Biochemist: The target is the Fe-S cluster assembly iron-binding protein IscA from Marinococcus.

Target sequence: MEITNGAKAVLEPLMEENNMDHLRVAVEEMEDSSQIGLVLQDPQENDQVVEANGIKVAVDNRVTDLMQDVTLDTQENDDGETQLVMAGLPEAE

Starting minibinder: SIPEELREIAERIAKRRAGDNFEIELFPMKYEVGGELRDGVAAEIRKKDSDRPEHILFKLPYEIN

In silico complex, binder last:
């Protein structure tokens, strides 16, 4: 898992404002699907904790393989605002 | 604009994380799957009636089965 300098510049202020020292890649179970989310949350039991570009990330152990080649990046939207992009996700089933 | 399906998913996740008493603000975002950009949503979630606002930022949706 990689984090670009652009993504770090978006994420670190949010983490600092909320007094959080970890991001978490969470799995949210829904009635008919499971969803991946990036959240401000402390590590949970059985998470794999990694560090990318100086940011600690707790990854739900259900998705550690899926996330290994994922990059948190940024792009500009049509208004010139910076958006987070989760890039490198494999084709979903 | 944010598709209604994504809004409903974000609100269900917010309820799970923050309970029934929350405020949510949604922002469109993108995710890339197999070289294709798809629509997602980021959410800022706050508990109502809390002395300390709670912010949760996450990307939706990527389904795993």
């Amino acid at each position: 898992m990689e984090i670009t300098n652009g993504a770090k510049a978006v994420l670190e202020p949010l983490m600092e404002e909320n007094n959080m020292d970890h991001l978490r890649v969470a799995v949210e179970e829904m009635e008919d699907s499971s969803q991946i989310g990036l959240v401000l949350q402390d590590p949970q039991e059985n998470d794999q904790v990694v560090e990318a570009n100086g940011i600690k990330v707790a990854v739900d152990n259900r998705v550690t393989d899926l996330m290994q080649d994922v990059t948190l990046d940024t792009q500009e939207n049509d208004d010139g605002e910076t958006q987070l992009v989760m890039a490198g996700l494999p084709e979903a089933e | 604009s944010i598709p209604e399906e994504l809004r409903e998913i974000a609100e269900r996740i917010a309820k799970r994380r923050a309970g029934d008493n929350f405020e949510i603000e949604l922002f469109p975002m993108k995710y890339e799957v197999g070289g294709e950009l798809r629509d997602g949503v980021a959410a800022e979630i706050r508990k109502k009636d809390s002395d300390r606002p709670e912010h949760i930022l996450f990307k939706l949706p990527y389904e795993i089965n």

Structural biologist: All structures and binding outcomes here are computed predictions, not measurements.

Biochemist: What do the binder mutations R12→Y, E54→P, K59→F and L60→V do together?

Structural biologist: This mutant is predicted to bind better and becomes the best design so far. In strand 3, where K59 and L60 only grazed the target, F59 lies against target E28, while V60 forms a backbone hydrogen bond with target I36 and contacts I36 and M86. Valine favors strands, which may help, though the four effects can't be separated.

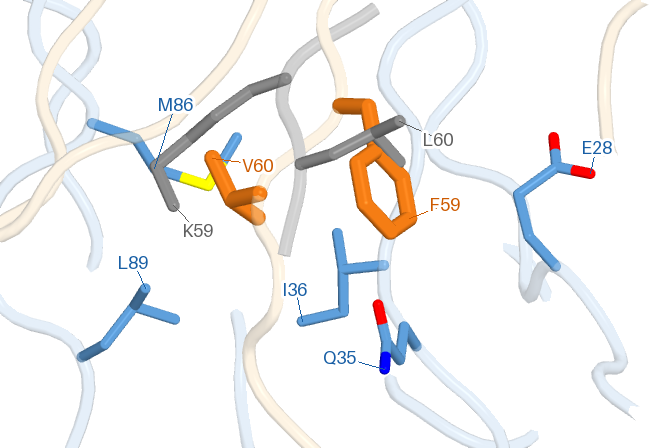
L60→V and K59→F near target E28, I36 and M86, with old side chains gray, new ones orange and target residues blue. These views use one predicted model apiece and draw its polar contacts as dashes; only those that persist from model to model count as bonds in the text.

Biochemist: What about adding Y12→I, E32→P, V33→K and I64→Q?

Structural biologist: The mutant falls far behind in the prediction, with no reliable placement on the target. Proline lacks an amide hydrogen, so it may disrupt E32's backbone pairing with target M86 and L89. Polar glutamine may also suit I64's greasy site poorly.

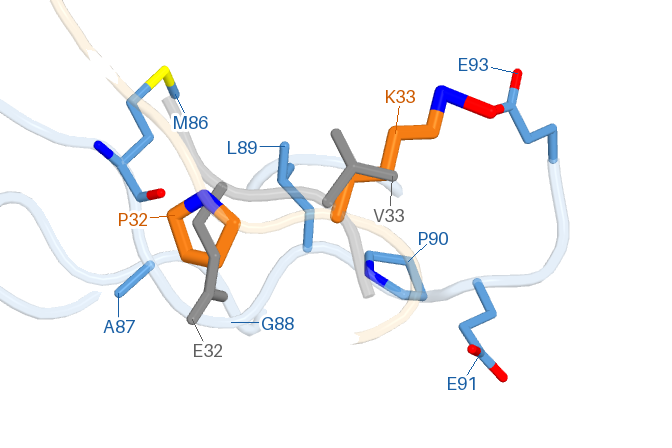
E32→P and V33→K beside target M86, L89 and E91.

Biochemist: And P53→N alone?

Structural biologist: Predicted binding hardly changes, so proline stays. This loop residue's contact with target N18 loosens, apparently at little cost.

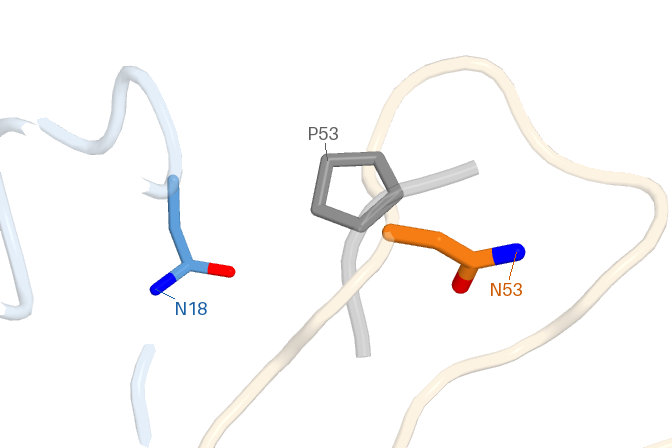
P53→N beside target N18.

Biochemist: How does K30→N fare, in strand 1?

Structural biologist: It comes out level in the prediction and isn't kept. K30 pairs with the backbone of target L84 and M86 and leans on V85, whereas asparagine only brushes them. The contacts don't explain why that loss is tolerated.

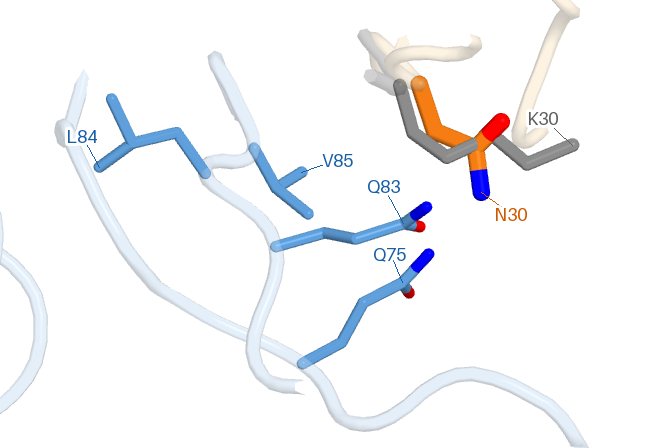
K30→N near target Q83, L84 and V85.

Biochemist: Suppose we combine Y12→R, K30→F, I56→V and E63→P?

Structural biologist: The prediction is about the same, and none carries forward. Much is preserved: R12 still meets target M30, F30 retains the backbone pairing, and the smaller V56 still reaches target L14 and L40.

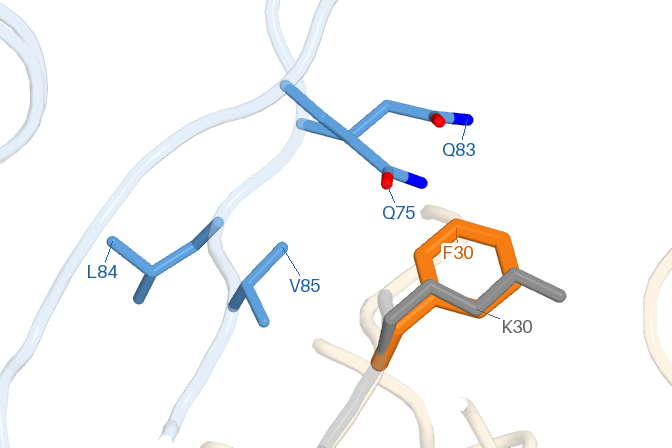
K30→F near target Q83, L84 and V85.

Biochemist: What does E63→P do by itself?

Structural biologist: It is expected neither to help nor to hurt, so glutamate remains. The loop gives up its contact with target S33, suggesting that this contact contributes little.

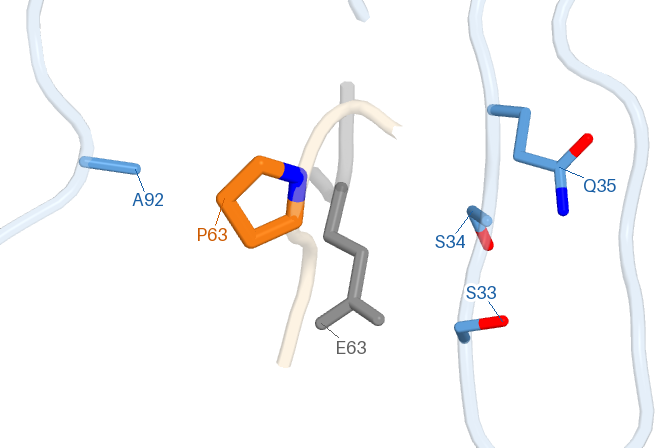
E63→P near target S33, S34 and A92.

Biochemist: How about K30→T, P53→H and Y62→L?

Structural biologist: That mutant is predicted to bind far worse, and its position on the target is uncertain. Binder Y62 nestles against target L66, L89 and P90 and hydrogen-bonds to P90's backbone. Leucine has neither ring nor hydroxyl, a plausible cause, though it isn't tested alone.

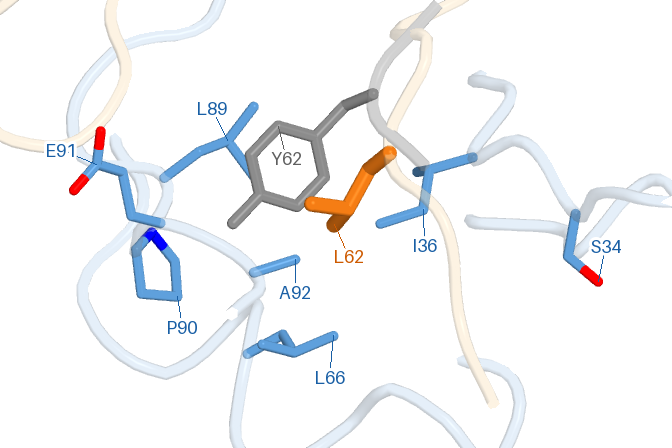
Y62→L among target L66, L89 and P90.

Biochemist: And K30→Y with A43→M?

Structural biologist: The pair comes out far ahead in the prediction, and both are kept. Y30 preserves the backbone pairing but rests on target Q83 instead of V85. Elsewhere, binder R16 gains a salt bridge to target E28, and binder M29 meets target L84. Position 43, in strand 2, has no steady target contact before or after. The F30 mutant makes similar contacts without improving, so contacts alone don't explain the gain or assign the credit.

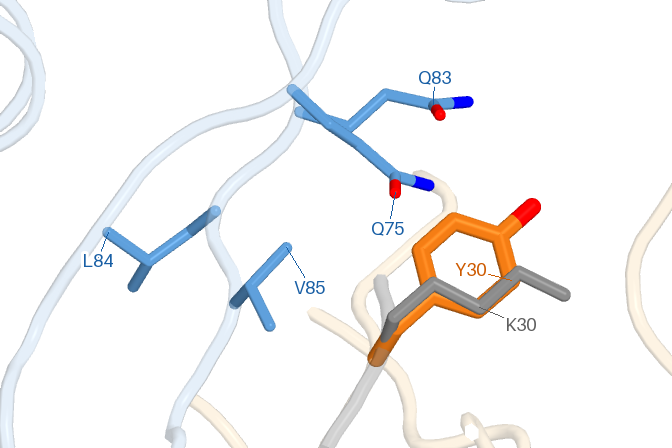
K30→Y near target Q83, L84 and V85.

Biochemist: On that background, what about V60→P?

Structural biologist: It is expected to hurt, so valine stays. Proline still touches target I36 and M86, but the backbone hydrogen bond to I36 disappears, probably because proline cannot donate one.

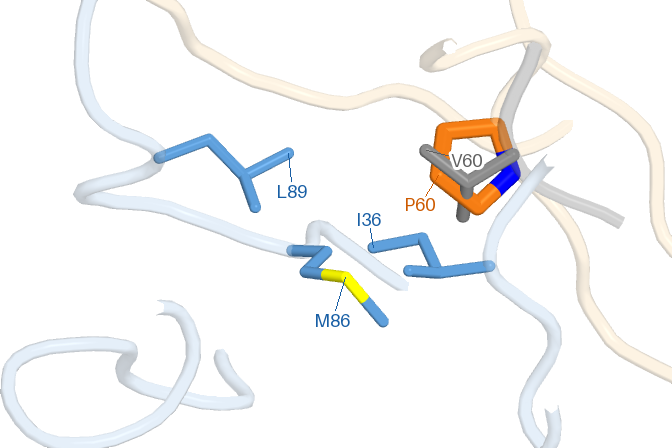
V60→P beside target I36 and M86.

Biochemist: What happens with I13→R, Y31→F and E63→D?

Structural biologist: Predicted binding is far worse. F31 and D63 keep their predecessors' contacts, but in the helix, position 13 shifts from target M30 to E28. Binder Y12 also loses M30, and binder R16 loses its hydrogen bond to target E29. Putting a charge into that hydrophobic patch may be responsible.

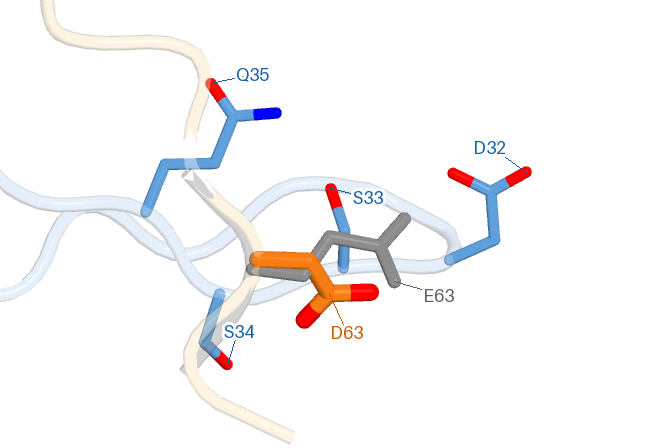
E63→D near target S33 and S34.

Biochemist: And E32→F, Y62→L, E63→A and I64→M?

Structural biologist: They land far behind in the prediction, without a dependable bound arrangement. The Y62 ring is gone again, and flexible methionine may fit poorly where branched I64 sits against target V27, I36 and V63. No single mutation can be blamed.

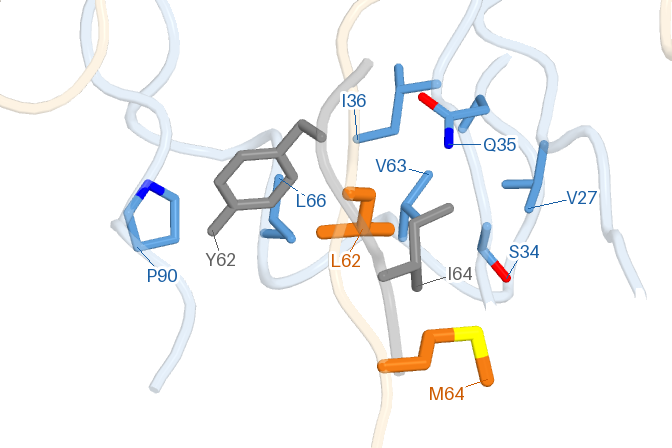
Y62→L and I64→M among target V27, I36, V63 and L66.

Biochemist: How does L57→I do?

Structural biologist: It comes out ahead in the prediction and joins the best design so far. Both side chains lie on target V39, but neighboring binder F58 now reaches target L14, while binder V60 loses its packing against I36. Isoleucine's beta-branching may steady strand 3.

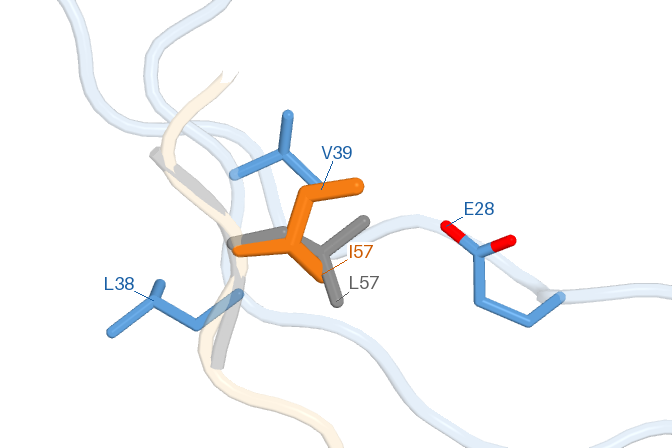
L57→I beside target L38 and V39.

Biochemist: What of Y31→I, E32→D, F59→Y and Y62→F?

Structural biologist: Together they are expected to hurt greatly. On the target side, position 31 loses M86, position 32 its hydrogen bonds to G88, and position 59 its contact with E28. F62 keeps most of the ring packing but has no hydroxyl for target P90's backbone. These losses may add up.

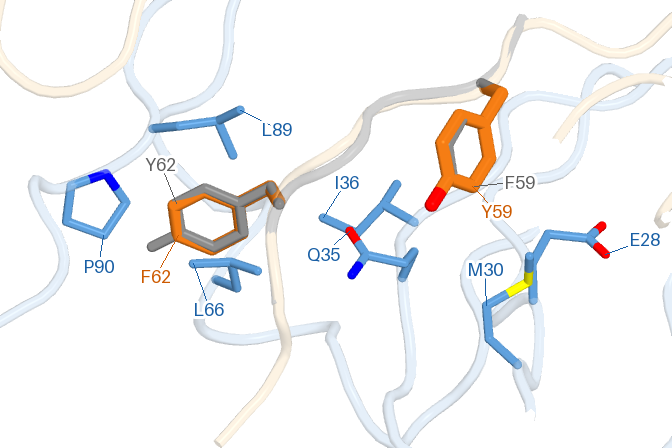
Y62→F and F59→Y near target E28, Q35, L66 and P90.

Biochemist: And E32→D with P61→I and I64→A?

Structural biologist: This mutant is predicted to bind far worse. I61 gains packing against target Q35, but little alanine abandons target V27, I36 and V63, and the shorter D32 again misses target G88. Either loss could matter.

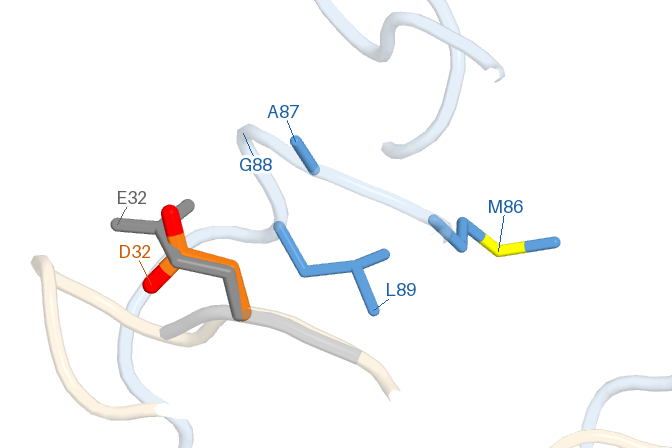
E32→D beside target M86, A87, G88 and L89.

Biochemist: What comes of E5→Y, I24→L and F59→L?

Structural biologist: Predicted binding improves, and all three carry forward. L59 stays against target E28 but lets go of Q35, and binder V60 regains its packing on target I36. Positions 5 and 24 make no lasting target contact either way, so the source of the gain is unclear.

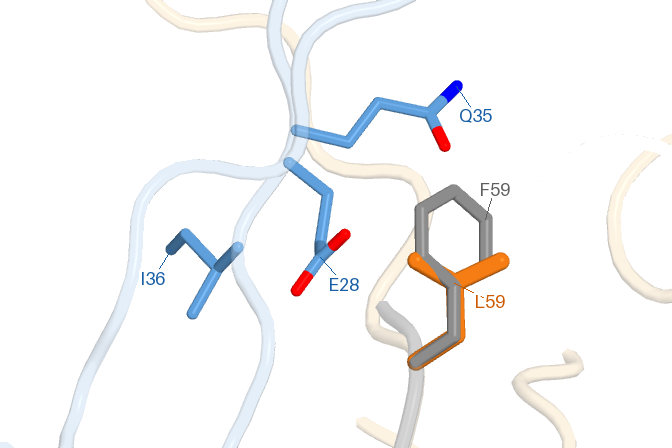
F59→L near target E28, Q35 and I36.

Biochemist: How about R16→H, I56→Y and P61→Q?

Structural biologist: The prediction puts this mutant far behind. Histidine, shorter and mostly neutral, loses arginine's links to target E28 and E29. Bulky Y56 reaches target L14 and N18 but forfeits the backbone bond to L40. Q61 meets target Q35, while binder I64 loses its backbone bond to target S34. The added packing apparently cannot offset the lost polar bonds.

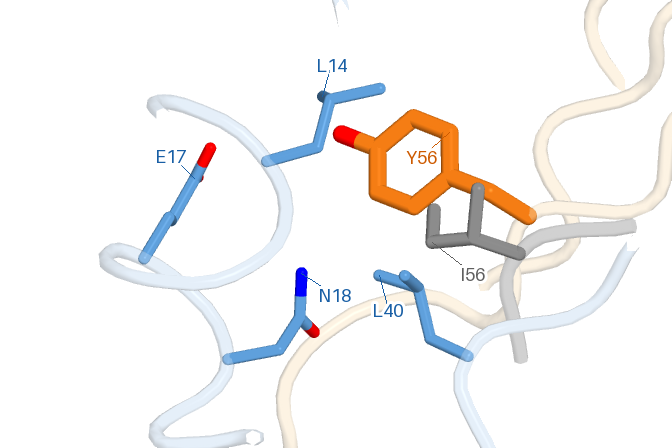
I56→Y near target L14, N18 and L40.

Biochemist: Which design is best overall?

Structural biologist: The one carrying E5→Y, R12→Y, I24→L, K30→Y, A43→M, E54→P, L57→I, K59→L and L60→V. It is predicted to bind far better than the start, with a confidently modelled interface.

Final sequence: SIPEYLREIAEYIAKRRAGDNFELELFPMYYEVGGELRDGVAMEIRKKDSDRPPHIIFLVPYEIN

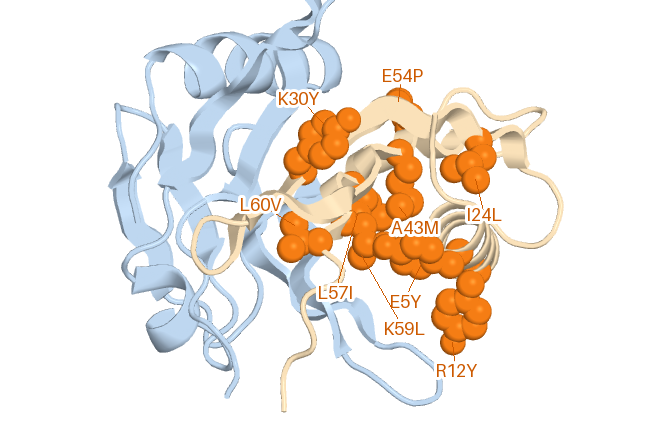
The final complex, with the target pale blue, the binder pale orange and side chains that differ from the start as orange spheres.

Biochemist: So what does this target want from a binder?

Structural biologist: The predictions favor two strands pairing with the target's backbone: binder positions 30 and 32 with target L84, M86 and L89, and positions 56, 58 and 60 with target L40, L38 and I36. The preferred design has tyrosines at 30 and 31, glutamate at 32, and beta-branched hydrophobic residues at 56, 57 and 60 around F58.

In the binder's loop, they favor tyrosine at 62 for target P90 and isoleucine at 64 for target V27, I36 and V63. In its helix, they favor hydrophobic packing around target M30, including I13, and arginines at 16 and 17 for target E28.

Binder positions 53 and 63 tolerate the single mutations tried. The predictions argue against proline at 60 and, less certainly because those mutations come in groups, against charge at 13 or replacing R16, E32, Y62 or I64.